Mutational analysis of a minibinder against a DUF4351 domain-containing protein

The target was a DUF4351 domain-containing protein from Synechococcales.

Target sequence: MVIASIPREEIRHTRAVQDWLAESRQLNRRCGPLSETTTAQIQALPLEQLEALADALLDFHGPADLATWLAANA

Starting binder sequence: SPADEVNATMREYHAQIMSVIREAKSVEREIRAAGKPDKKLEKKLAELTQEIADLIDGMIEFIAENADILAADAAANN

Predicted structure:
Amino acid sequence: MVIASIPREEIRHTRAVQDWLAESRQLNRRCGPLSETTTAQIQALPLEQLEALADALLDFHGPADLATWLAANA
Amino acid sequence: SPADEVNATMREYHAQIMSVIREAKSVEREIRAAGKPDKKLEKKLAELTQEIADLIDGMIEFIAENADILAADAAANN
Repeated sequence: MVIASIPREEIRHTRAVQDWLAESRQLNRRCGPLSETTTAQIQALPLEQLEALADALLDFHGPADLATWLAANA
Repeated sequence: SPADEVNATMREYHAQIMSVIREAKSVEREIRAAGKPDKKLEKKLAELTQEIADLIDGMIEFIAENADILAADAAANN
């Protein structure tokens, strides 16, 4: 089964997402708006909560909605 | 239209996040099936979890850049 080498190309065909990932690597590990503390909080969530967050993101209108969601759900 | 393009990109982010989550769930099941610590699988799960966080970070940045379009679209479509 999968070891550590699942190909990622199958899930990254959109140009916008690929451009963001390339820019993030070029600018260092902290390219986006999330602090390292918030990033660690997200990484600690169970995968079922990450699914719920992904669904909620479709309804976000600004970055403050992440803090609101985490306060209500984490 | 600009709103259609923004919403399409939101769905693309969502689809990629869900794909990585599905992959991470598969690795979690493999770790449990192994019945003992497996450093390669645990490293893979950590890498996938970091990828999820990176994609969420990118989606949040995209939302911030397009907040006015997203808010106006939501008001128009109740």

All structures and effects on binding described here were computed, not measured.

Compared with the starting binder, p.Gln16Leu with p.Glu61Ser produced equivalent predicted binding, and neither was kept. On the binder's first helix, Gln16 had hydrogen-bonded to target Thr14 and the Ile11 backbone, whereas leucine only grazed target Leu21. On the second helix, Ser61 still met target Pro33 but lacked the glutamate's hydrogen bond to Trp20. These polar contacts therefore appeared dispensable.

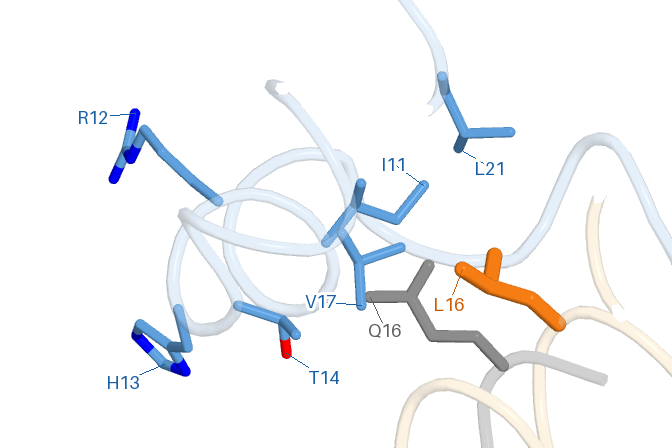
The p.Gln16Leu site with target Ile11, Thr14, Val17 and Leu21, showing the old side chain in gray, the new in orange and target residues in blue. Here and below, any dashes link polar atoms that lie close in one sampled model; the text follows the consensus of the predictions, so the two can differ.

Under the p.Ala71Pro variant, predicted interaction with the target was unaffected, and the mutation was dropped. Proline, late in the second helix, lay against target His61, which alanine had only brushed. Binder Ala74 lost its contact with that histidine, perhaps cancelling the gain.

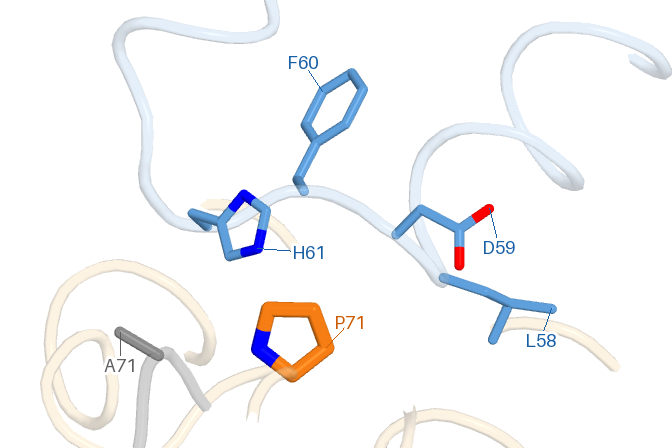
The p.Ala71Pro site with target Phe60 and His61.

Introduced into the binder, p.Asp57Leu was a predicted improvement for binding and became the current lead. Aspartate, midway along the second helix, had rested against target Trp20 and Leu34. The binder shifted, and leucine settled against target Thr39, Ile42 and Gln43, while binder Ile56 reached target Leu50. Burying a carboxylate is costly, so a hydrocarbon side chain probably suited this largely nonpolar surface better.

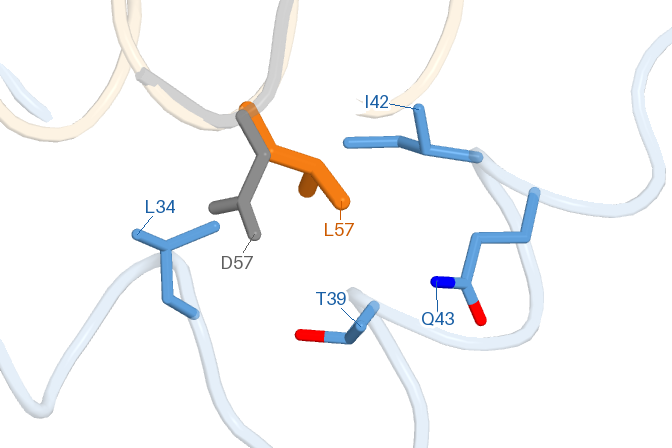
The p.Asp57Leu site with target Leu34, Thr39, Ile42 and Gln43.

There was reason to expect that p.Met59Leu with p.Glu61Tyr made binding weaker, and the pair was rejected. Binder Leu59 preserved the methionine's contact with target Leu57. Glu61 had met only target Leu34, whereas tyrosine also covered Leu27, Gly32 and Pro33 and hydrogen-bonded to Asn28. The broader contact did not explain the decline, which could not be assigned to either mutation.

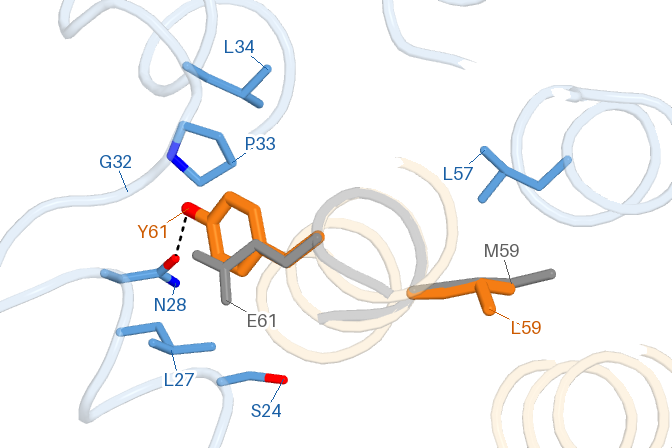
The p.Glu61Tyr and p.Met59Leu sites with target Leu27, Asn28, Pro33, Leu34 and Leu57.

Relative to the current lead, p.Ile56Phe with p.Ile60Met produced much looser predicted binding and was discarded. Both isoleucines faced the target's leucine-rich surface from the second helix. Phe56 added target Ile42 and Ala54 to its neighbours, and Met60 exchanged target Leu34 for Phe60 and Pro63. The binder moved and its Leu57 left target Gln43, suggesting that the new shapes fitted poorly despite being hydrophobic.

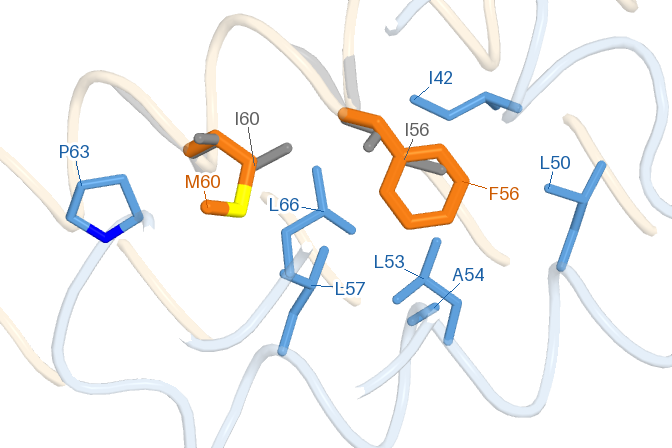
The p.Ile56Phe and p.Ile60Met sites with target Ile42, Leu50, Leu53, Leu57, Pro63 and Leu66.

With p.Met18Phe and p.Ala64Leu, modelled interaction was essentially unchanged, and neither was retained. Phe18 extended the methionine's contact with target Glu51 to Ala54 and Asp55. Leu64 reached target Leu34, Gly62 and Pro63, where alanine had skimmed Pro33. However, binder His14 lost its hydrogen bond to target Asp55, which may have offset the extra packing.

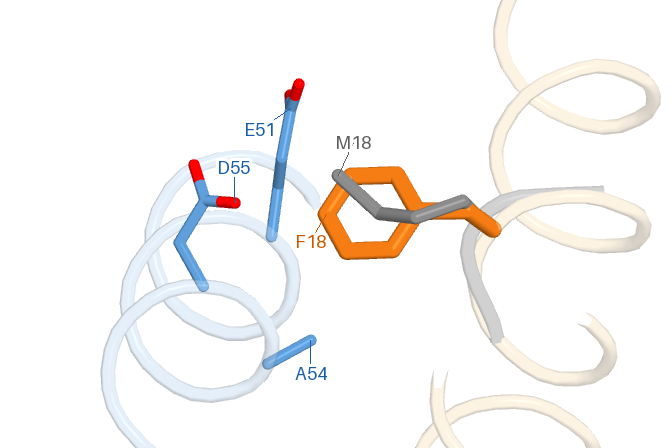
The p.Met18Phe site with target Glu51, Ala54 and Asp55.

The p.Arg32Ala mutation was predicted to be neutral for binding and was not adopted. Neither side chain at this first-helix position made lasting contact with the target, consistent with a site outside the interface.

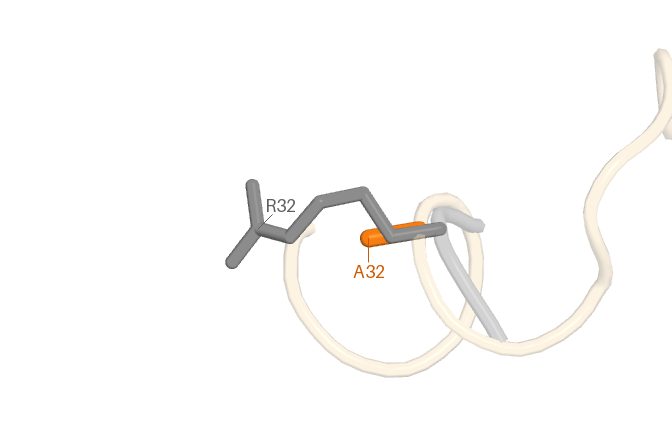
The p.Arg32Ala site, with no target residue near enough to be drawn.

The p.Glu61Phe variant was expected to bind more weakly and was rejected. Phenylalanine gave up the glutamate's contact with target Leu34 for Leu27, Gly32 and Pro33. Both aromatic residues tried here had now appeared in poorer variants, suggesting that a bulky ring was unwelcome beside this target loop, although the contacts showed no clear cause.

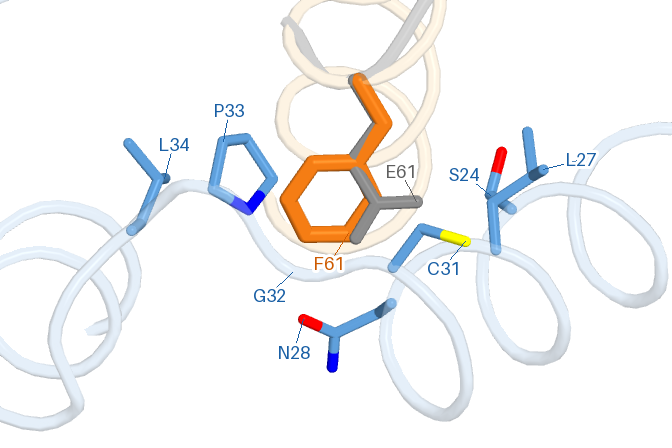
The p.Glu61Phe site with target Leu27, Gly32, Pro33 and Leu34.

Compared with the current lead, p.Lys25His produced equivalent predicted binding, so lysine stayed. Its salt bridge from the first helix to target Glu51 gave way to a hydrogen bond with the same residue and packing against Leu47. A polar partner without a full charge apparently sufficed.

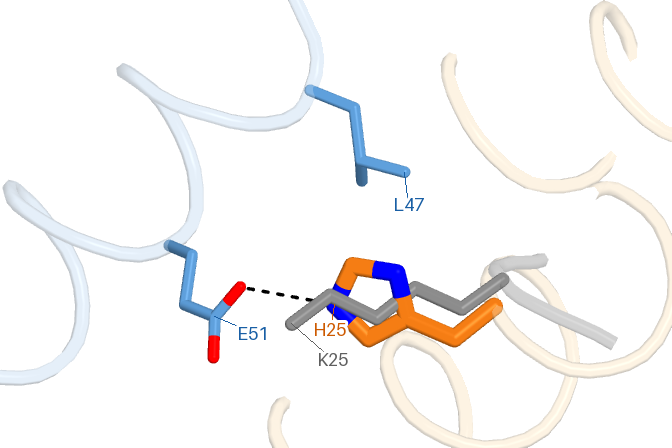
The p.Lys25His site with target Leu47 and Glu51.

Under p.Ala24Gly with p.Ile52Leu, predicted interaction was strongly disfavoured, and both were dropped. Removing the methyl group at binder position 24 left little contact with target Leu47, while Leu52 met target Leu50 as isoleucine had. The bond from binder His14 to target Asp55 also disappeared. Glycine may have loosened the first helix, but the two mutations were not separated.

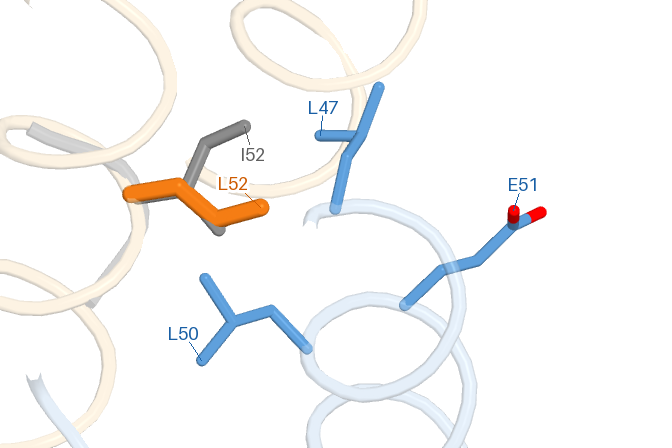
The p.Ile52Leu site with target Leu47, Leu50 and Glu51.

Introduced into the current lead, p.Asp54Asn was a neutral change for predicted binding and was not kept. Both residues merely grazed target Gln43 from the second helix, so the charge there seemed to matter little.

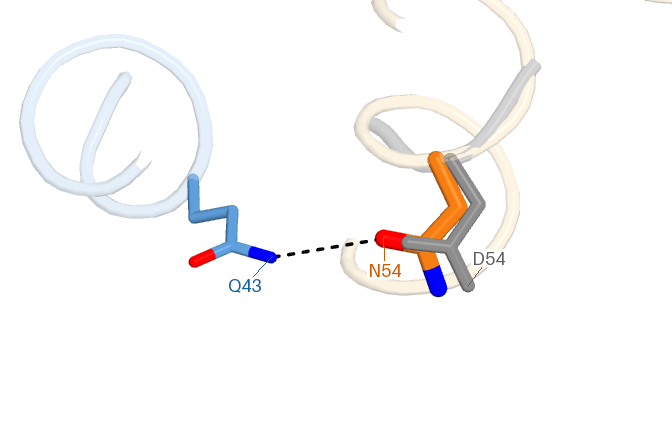
The p.Asp54Asn site with target Gln43.

There was reason to expect that p.His14Ile with p.Ile63Ser made binding far weaker, and the pair was discarded. Ile14 still touched target Leu58 but could not hydrogen-bond to Asp55. The small, polar Ser63 lost the isoleucine's contacts with target Leu57, Phe60 and Gly62. The binder shifted, and its Leu70 and Ala74 left target His61. Because an earlier variant had tolerated losing the Asp55 bond, the lost hydrophobic packing was the likelier cause, though this remained unproven.

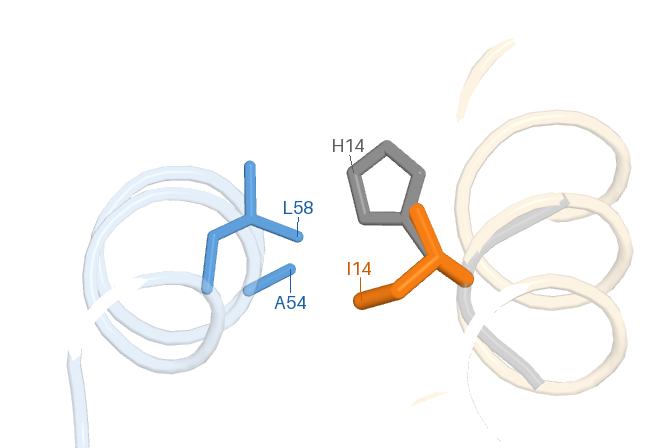
The p.His14Ile site with target Ala54 and Leu58.

Against the current lead, p.Leu70Asp produced looser predicted binding and was rejected. Leucine, late in the second helix, had lain against target His61, whereas aspartate found no stable partner. The binder moved and its Ala74 also lost His61, suggesting that nonpolar cover of this ring helped hold the helix in place.

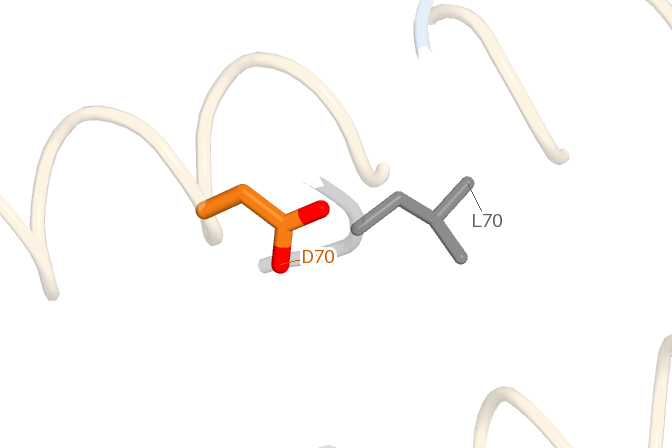
The p.Leu70Asp site, with no target residue near enough to be drawn.

Under p.Ile21Val with p.Ala71Gln, predicted interaction was favoured, and both joined p.Asp57Leu in the current lead. The shorter Val21 kept contact with target Glu51 but released Leu47. Gln71, unlike alanine, lay firmly against target His61 and hydrogen-bonded to its backbone. Binder Ile17 and Ile56 also gained target Ala54, and binder Ala53 gained target Leu50. The new bond or closer seating of the helices could have been responsible, as neither mutation was tested alone.

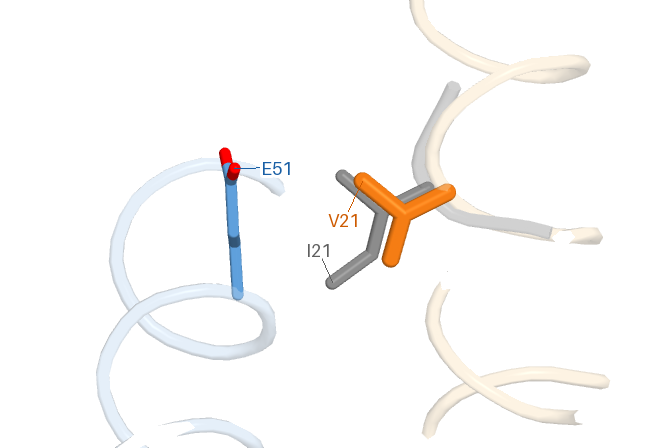
The p.Ile21Val site with target Glu51.

Together, p.Lys44Met and p.Gln50Glu were neutral for modelled binding and were not carried forward. Binder position 44 made no persistent target contact with either side chain, and Glu50 lost only a glancing contact with target Gln43. Both second-helix sites appeared peripheral.

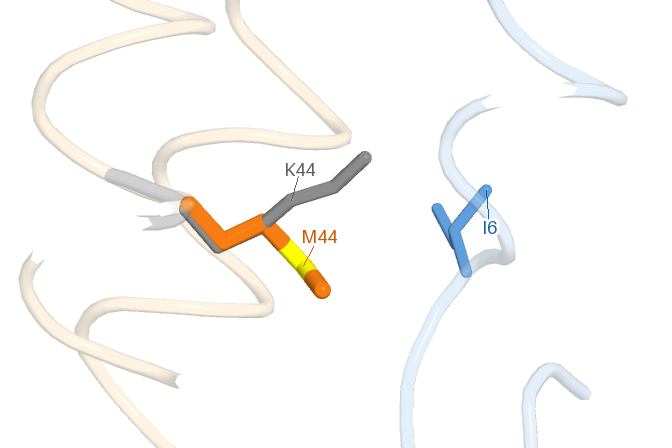
The p.Lys44Met site with target Ile6.

The combination of p.Ala24Leu and p.Glu28Leu was expected to weaken binding and was dropped. Both original residues had rested on target Leu47, and Leu24 still did, but Leu28 scarcely reached it. Binder Ala53 and Ile56 lost their recently gained contacts with target Leu50 and Ala54, respectively. Added bulk at position 24 may have propped the binder away, although this was not isolated.

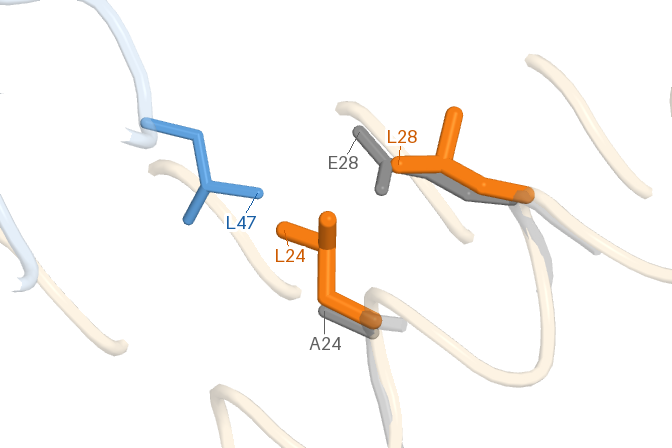
The p.Ala24Leu and p.Glu28Leu sites with target Leu47.

Compared with the current lead, p.Ile56Phe alone produced much looser predicted binding and was rejected. The ring kept the isoleucine's contacts with target Leu50, Leu53, Ala54 and Leu57 and added Ile42. Yet the binder shifted, and its Ala53, Leu57 and Ile60 lost target Leu50, Gln43 and Leu34, respectively. Phenylalanine was probably too large for this central site, which could also account for the earlier result with p.Ile60Met.

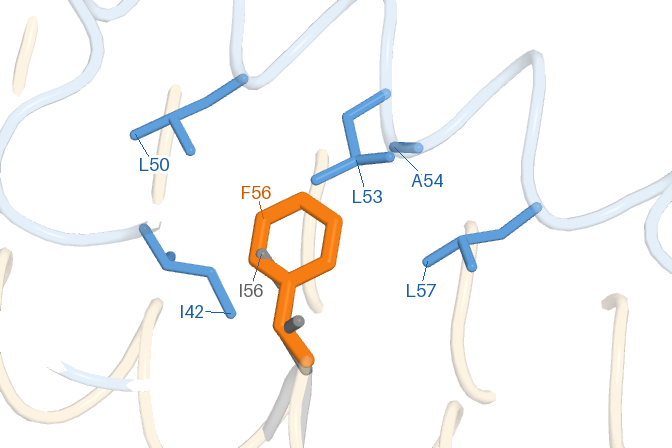
The p.Ile56Phe site with target Ile42, Leu50, Leu53, Ala54 and Leu57.

Under the p.Met10Lys variant, predicted interaction was unaffected, and methionine was retained. It had only skimmed target Leu57, Leu58 and Phe60 from the first helix, whereas lysine lay against Leu58 and hydrogen-bonded to the backbone of Leu58 and Phe60. These bonds brought no evident gain, perhaps because they replaced similar bonds to water.

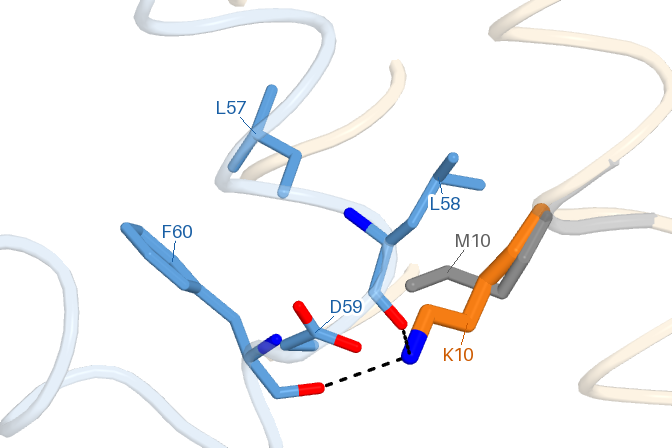
The p.Met10Lys site with target Leu57, Leu58 and Phe60.

The best design carried p.Ile21Val, p.Asp57Leu and p.Ala71Gln. It was predicted to bind better than the starting binder, with a confidently modelled interface.

Final binder sequence: SPADEVNATMREYHAQIMSVVREAKSVEREIRAAGKPDKKLEKKLAELTQEIADLILGMIEFIAENADILQADAAANN

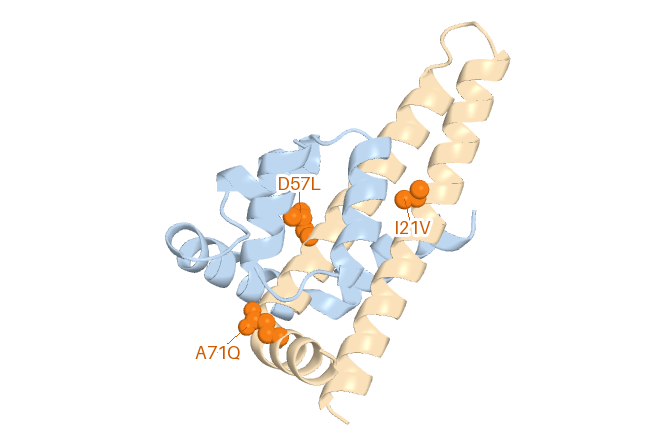
The final complex, with the target in pale blue, the binder in pale orange and side chains differing from the start as orange spheres.

Overall, the predictions favoured aliphatic side chains along the binder's second helix. Binder Ile52, Ile56, Ile60 and Ile63 covered a target surface built around Leu50, Leu53, Leu57, Phe60 and Leu66, and leucine was preferred to aspartate at binder position 57, beside target Ile42. At target His61, the favoured arrangement was nonpolar contact from binder Leu70 and a backbone hydrogen bond from Gln71, the latter introduced together with Val21. On the first helix, the best design kept a small Ala24 against target Leu47, with His14 and Lys25 as polar partners for target Asp55 and Glu51, although the salt bridge was replaceable.

The predictions argued against phenylalanine at binder position 56, aromatic rings at 61 and aspartate at 70. Glycine or leucine at 24, and isoleucine at 14 with serine at 63, were also disfavoured, but only as parts of double mutants. Changes at peripheral positions 32, 44, 50 and 54 made little difference, and broader contact did not by itself improve predicted binding.